User: The target is small ribosomal subunit protein uS7, with this sequence: MPRRRVIGQRKILPDPKFGSELLAKFVNILMVDGKKSTAESIVYSALETLAQRSGKSELEAFEVALENVRPTVEVKSRRVGGSTYQVPVEVRPVRRNALAMRWIVEAARKRGDKSMALRLANELSDAAENKGTAVKKREDVHRMAEANKAFAHYRWLSLRSFSHQAGASSKQPALGYLN
The starting minibinder is: QSIEELREILEELLEQAEEVAERLFKILAEIMSSGGDSYYQEKLFDENMKYFEDLMKQIEDALRKIKELQEEEEQ

Computed backbone of the complex, before any changes:
């Protein structure tokens, strides 16, 4: 990812209200058309509401919600022997944050509440309770990875089974079906 | 107990595992295409996943037994 300048900067500037690099990243993901102060106003309003509902500080409540959305695995397409497979891979920590924040913002935008601040507050509240559309997205991604891990294991065992049958008479189709 | 019997069992287990795998991906497609609550489909996925894992364990056991018997014959 090209960072324009990060010459002389070693990390993203913290948000102006709480001093959080994490919130600064979240604001950037929410931001539309470079309107950073609008995005900050939306985030701070949503966090105030989230904190009131949970009885926690704004940052603590945000972290609880974010943790429930962070994925640990996902699938990547890999080409092997002319075929494409979905391969489970561990998600790196920086990407976990980025994906979780993106999914929360996307989920919030699809909600029917009247303001973006309220949409975001409601999505974060649901995520903090381990529910809502963003959490469902993480669950779906994890289920896809689980299924592909199990199927990769099946493919290995199936190939080993054909190796044990080397030299045995069989009318079964060629190995291409087992990919 | 014989290698031939184990191979017949192995073929049967592999057919069952393939069928369950197809079912798992169909259920997952339903889960991911729903716009709302998919509790029933998620429960069905979990049940079939457990069954698939059990089949995989039985396949591993059959392969291990075949290998053990083959090593005994070489001695």
């Amino acid at each position: 990812m090209p960072r324009r300048r990060v010459i002389g900067q070693r990390k993203i500037l913290p948000d102006p209200k709480f001093g959080s690099e994490l919130l600064a990243k979240f604001v950037n993901i929410l931001m539309v058309d470079g309107k950073k102060s609008t995005a900050e106003s939306i985030v701070y309003s949503a966090l105030e509401t989230l904190a009131q509902r949970s009885g926690k500080s704004e940052l603590e409540a945000f972290e609880v919600a974010l943790e429930n959305v962070r994925p640990t695995v996902e699938v990547k397409s890999r080409r092997v022997g002319g075929s494409t497979y979905q391969v489970p891979v561990e998600v790196r920590p920086v990407r976990r944050n980025a994906l979780a924040m993106r999914w929360i913002v996307e989920a919030a935008r699809k909600r029917g509440d009247k303001s973006m601040a309220l949409r975001l507050a409601n999505e974060l509240s649901d995520a903090a309770e381990n529910k809502g559309t963003a959490v469902k997205k993480r669950e779906d991604v994890h289920r896809m990875a689980e299924a592909n891990k199990a199927f990769a294991h099946y493919r290995w065992l199936s190939l080993r089974s054909f190796s044990h049958q080397a030299g045995a008479s069989s009318k079964q189709p060629a190995l291409g079906y087992l990919n | 107990q014989s290698i031939e019997e184990l191979r017949e069992i192995l073929e049967e287990l592999l057919e069952q595992a393939e069928e369950v795998a197809e079912r798992l991906f169909k259920i997952l497609a339903e889960i991911m295409s729903s716009g709302g609550d998919s509790y029933y489909q998620e429960k069905l996925f979990d049940e079939n996943m457990k069954y698939f894992e059990d089949l995989m364990k039985q396949i591993e056991d059959a392969l291990r037994k075949i290998k053990e018997l083959q090593e005994e014959e070489e001695q």

Model: Every structure and outcome here comes from computational prediction, and none is measured in an experiment.

User: What does the first trial, E42→V in the binder's second helix, do?

Model: It underperforms in silico by a wide margin. Binder E42 lies against target R143 and forms a salt bridge with it, although the target's acidic E139 and D140 are also near. With valine, the binder cannot be placed reliably. Losing the charge pair is a plausible cause, but valine is also shorter and less suited to a helix.

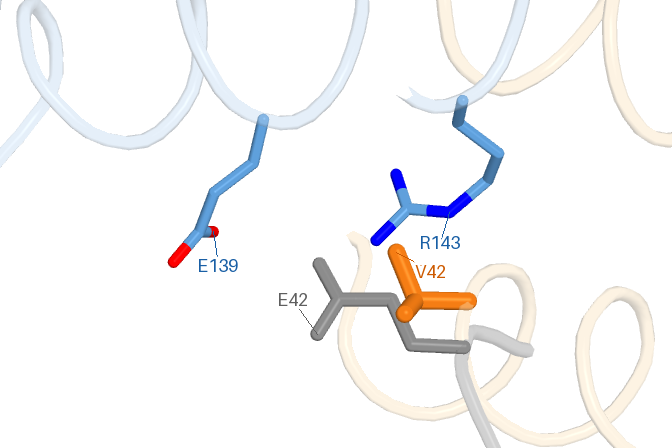
E42→V beside target E139 and R143, with the old side chain in gray, the new one in orange and target residues in blue. Each close-up shows one of several predicted models, with close polar atoms joined by dashes; the text follows the consensus of the predictions, so the two can differ.

User: What about E42→Q?

Model: This is also a large predicted loss, with no dependable model of the complex. Glutamine keeps roughly the size and polarity of glutamate but cannot form the salt bridge to target R143, which suggests that charge matters here. The starting design remains the parent sequence.

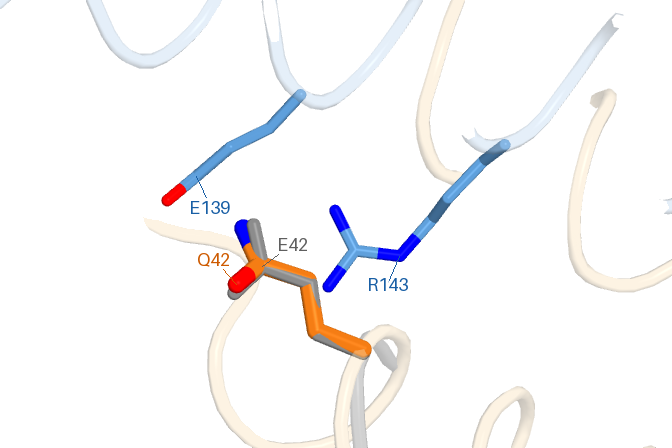
E42→Q with target E139 and R143.

User: How does E11→R, in the first helix, fare?

Model: It comes out behind in the prediction and is dropped. Binder E11 has no consistent contact with the target, and arginine only grazes target Q165 and S169. These contacts do not explain the loss.

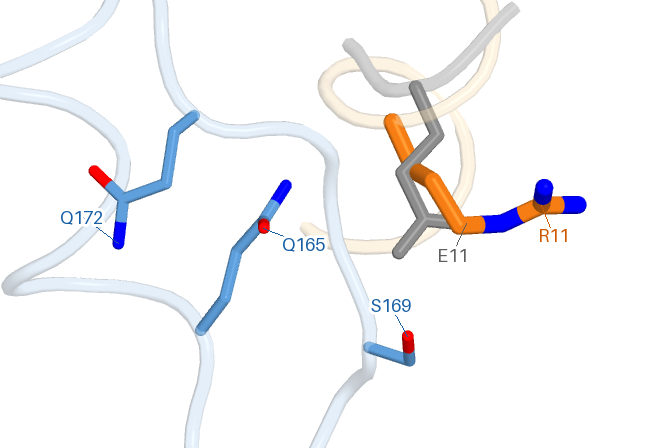
E11→R with target Q165, S169 and Q172.

User: And E11→A together with E60→D?

Model: The pair falls far behind in the prediction, leaving the binder's position uncertain. In the parent sequence, E60 on the second helix hydrogen-bonds to target H153 and rests against L157. The shorter aspartate may not reach them, but the effect cannot be separated from that of E11→A.

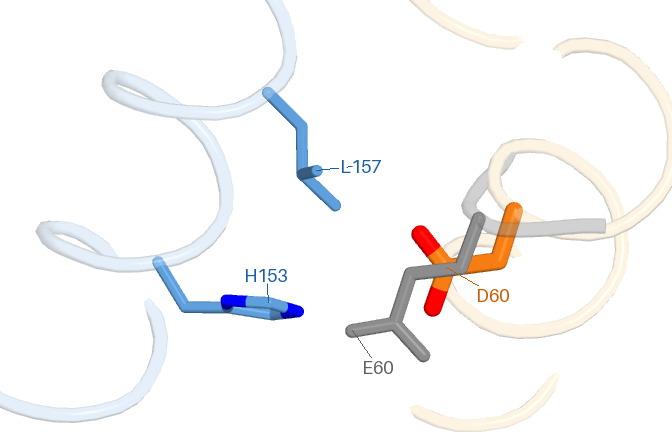
E60→D with target H153 and L157.

User: What happens with E53→K in the second helix?

Model: It outperforms the parent sequence in silico. Binder E53 sits near target E146, placing negative charges side by side, whereas lysine forms a salt bridge with that residue. Turning repulsion into attraction likely explains the gain. The K53 design becomes the parent sequence.

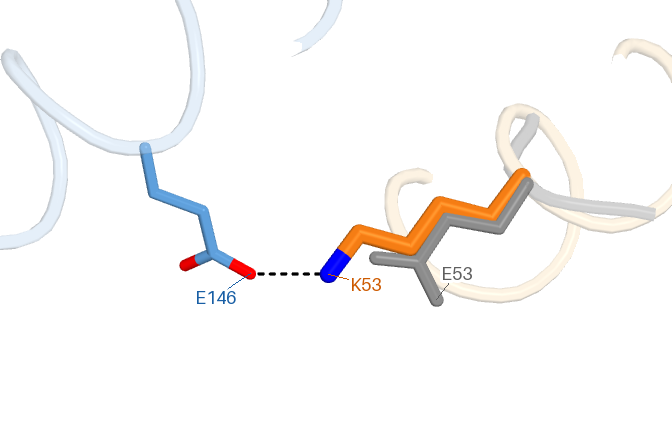
E53→K with target E146.

User: How about G36→S with E60→Y?

Model: The result is a large predicted loss, with no trustworthy binding arrangement. Binder G36, in the loop between the helices, only brushes target K136, and serine could restrict that turn. Tyrosine at 60 puts a bulky ring where glutamate meets target H153 and L157. Either mutation could be responsible, and neither is kept.

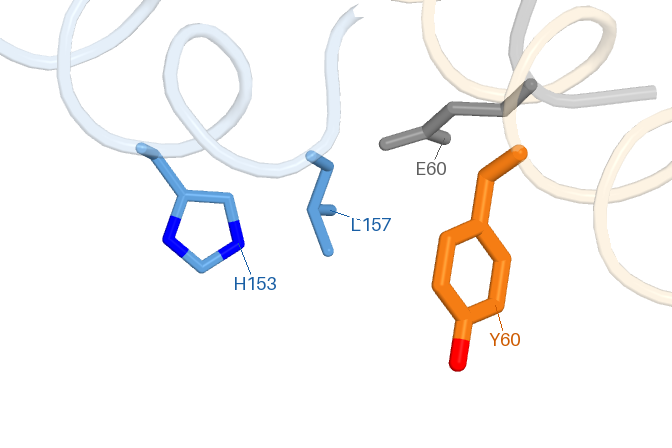
E60→Y with target H153 and L157.

User: What does F52→V do in the second helix?

Model: It underperforms in silico, so F52 stays. The phenylalanine lies against target A150 and Y154, while valine touches F151 instead, and the binder shifts. Among the changes, binder L24 and F25 pick up target A147 and M144 respectively, while binder L14 loses target S158 and M49 loses A150. The smaller side chain probably fills this hydrophobic patch less well.

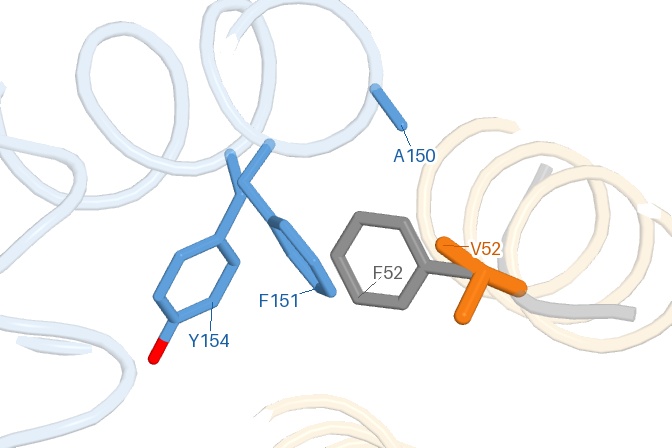
F52→V with target A150, F151 and Y154.

User: And F52→M combined with L63→K?

Model: This variant comes out far behind, and the prediction settles on no clear placement. Methionine removes the ring that meets target A150 and Y154. Farther along the second helix, L63 contacts target R160 and S161, so lysine could bring a positive charge up against the arginine. Both are plausible costs, but their shares are unknown.

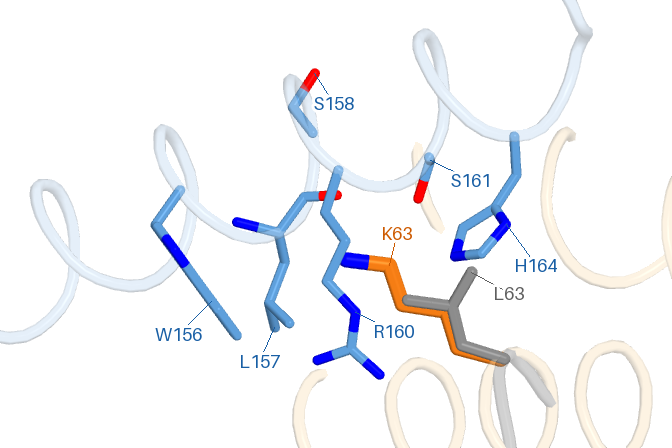
L63→K, with the variant overlaid on the earlier design's pose, near target L157, R160, S161 and H164.

User: What about E42→Q with E60→L?

Model: It is a large predicted loss, and the modelled complex is unreliable. Glutamine gives up the salt bridge with target R143, and leucine cannot hydrogen-bond to target H153. E42→Q alone does great harm in the starting design, so this says little about leucine at 60. The parent sequence is unchanged.

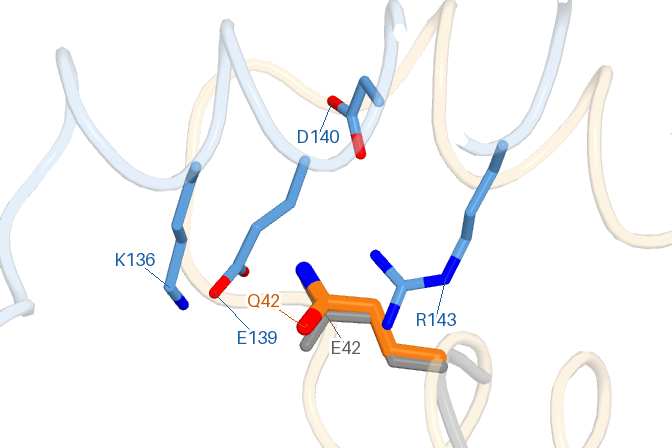
E42→Q with target K136, E139, D140 and R143.

User: How does E42→R with M56→L fare?

Model: The pair comes out ahead in the prediction and becomes the parent sequence. Binder R42 forms a salt bridge with target D140, formerly a like-charged neighbour, and lies along K136 and R143 despite their positive charges. This mixed patch seems able to pair with either charge, which would fit the losses with neutral valine and glutamine. On the same helix, L56 keeps methionine's contacts with target H153, Y154 and L157 and adds A150. Neither mutation is tested alone, so the credit belongs to the pair.

Elsewhere, binder I31 trades its backbone hydrogen bond to target K136 for contact with D140, and K53 settles against target E146. Binder M49 loses target A150, and E60 loses its hydrogen bond to H153, so that bond appears dispensable here.

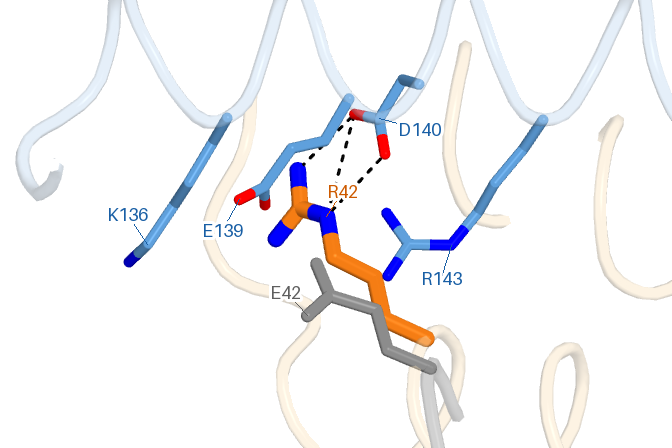
E42→R with target K136, E139, D140 and R143.

User: What comes of E18→L with D46→W?

Model: They underperform heavily in silico, with no well-defined complex. Binder E18, in the first helix, only skims target Y154 and A174. D46, in the second, forms a salt bridge with target R143 in the parent sequence, and tryptophan replaces that charge with a large ring. This may be costly, though E18→L could also contribute.

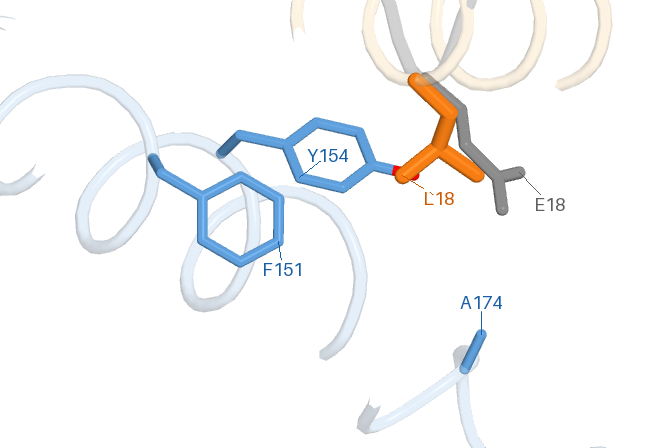
E18→L, with the variant overlaid on the earlier design's pose, near target F151, Y154 and A174.

User: And F25→Y in the first helix?

Model: The prediction is essentially unchanged, and F25 is retained. Phenylalanine nestles against target A147, N148, F151 and L178. Tyrosine makes only light contact with F151, while binder L24 gains contact with that residue, perhaps compensating.

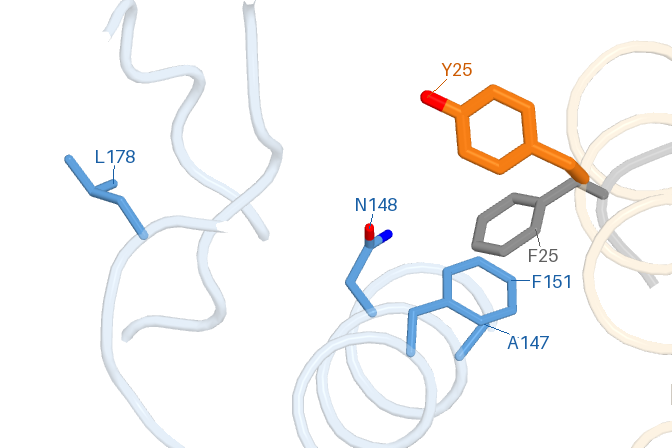
F25→Y with target A147, N148, F151 and L178.

User: What about E18→I with K67→Q?

Model: This gives a large predicted loss, and the binder's placement becomes doubtful. E18 has only slight contact with target Y154 and A174, and K67, late in the second helix, has no persistent contact, so the interface offers no clear explanation. Both variants with a hydrophobic residue at 18 do badly, but each carries another mutation.

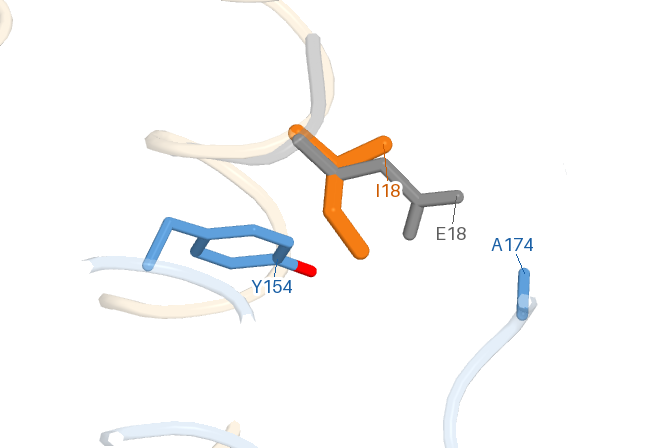
E18→I, with the variant overlaid on the earlier design's pose, near target Y154 and A174.

User: How does R7→L do, near the start of the first helix?

Model: It performs about level with the parent sequence in silico and is not adopted. Arginine hydrogen-bonds to the backbone of target H164, whereas leucine leans against target Q165. The exchange suggests that the hydrogen bond is not essential.

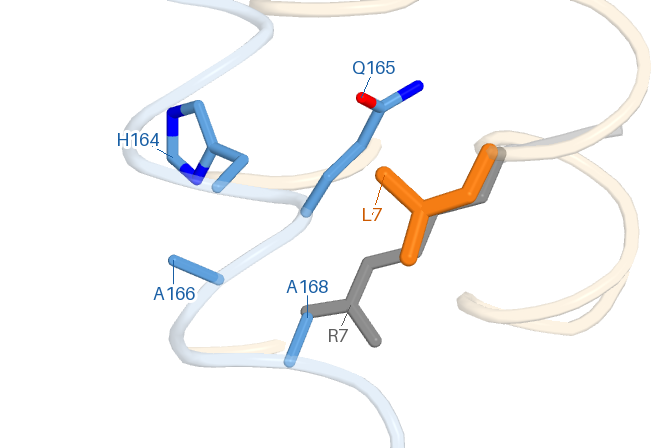
R7→L with target H164, Q165, A166 and A168.

User: And R7→Y?

Model: There is no clear predicted change, so R7 stays. Tyrosine loses the hydrogen bond to target H164 and only brushes S161. Meanwhile, binder L24 gains target F151, and F25 loses A147 and N148. Position 7 appears tolerant of quite different side chains.

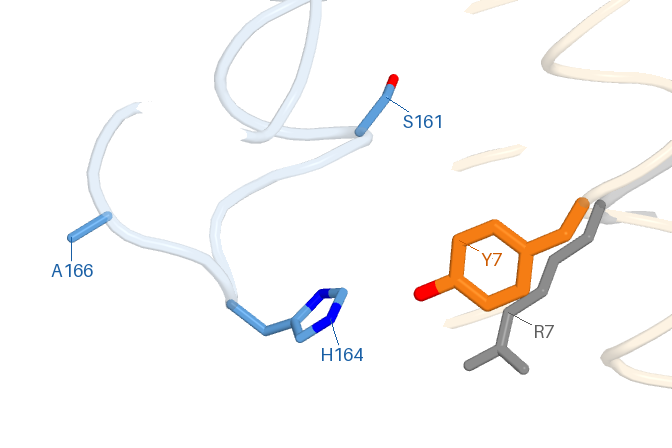
R7→Y with target S161, H164 and A166.

User: Which design is best overall?

Model: The design carrying E42→R, E53→K and M56→L, which far outperforms the start in silico and has a confidently predicted interface.
Its sequence is: QSIEELREILEELLEQAEEVAERLFKILAEIMSSGGDSYYQRKLFDENMKYFKDLLKQIEDALRKIKELQEEEEQ

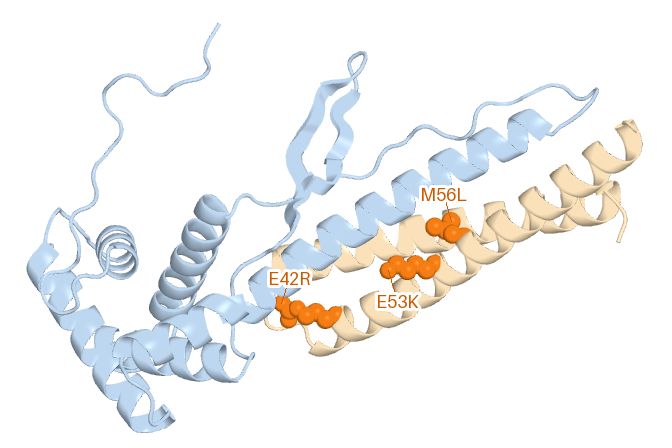
The whole final complex, with the target in pale blue, the binder in pale orange and side chains that differ from the start as orange spheres.

User: What does this target want from a binder?

Model: The predictions favor a broad nonpolar face along the target's helical stretch from D140 to S161. On the binder's first helix, L14, A17, A21 and F25 cover the region around target F151 and Y154, while L28 and M32 meet M144. On the second, F45, M49, F52, L56, I59 and L63 run from target R143 to S161. Most of these are not tested individually, but position 52 prefers phenylalanine to valine, and 25 accepts either phenylalanine or tyrosine.

Around that face, the predictions favor complementary charges. Lysine at binder position 53 opposite target E146 has the clearest support. Position 42 appears to need a charged side chain, with arginine pairing with target D140 in the best design, while binder D46 pairs with target R143. Position 7 is permissive.

The predictions disfavor valine or glutamine at 42, glutamate at 53, valine at 52 and arginine at 11. Replacing binder E18, D46, E60 or L63 also calls for caution, although those losses all come from combined mutations.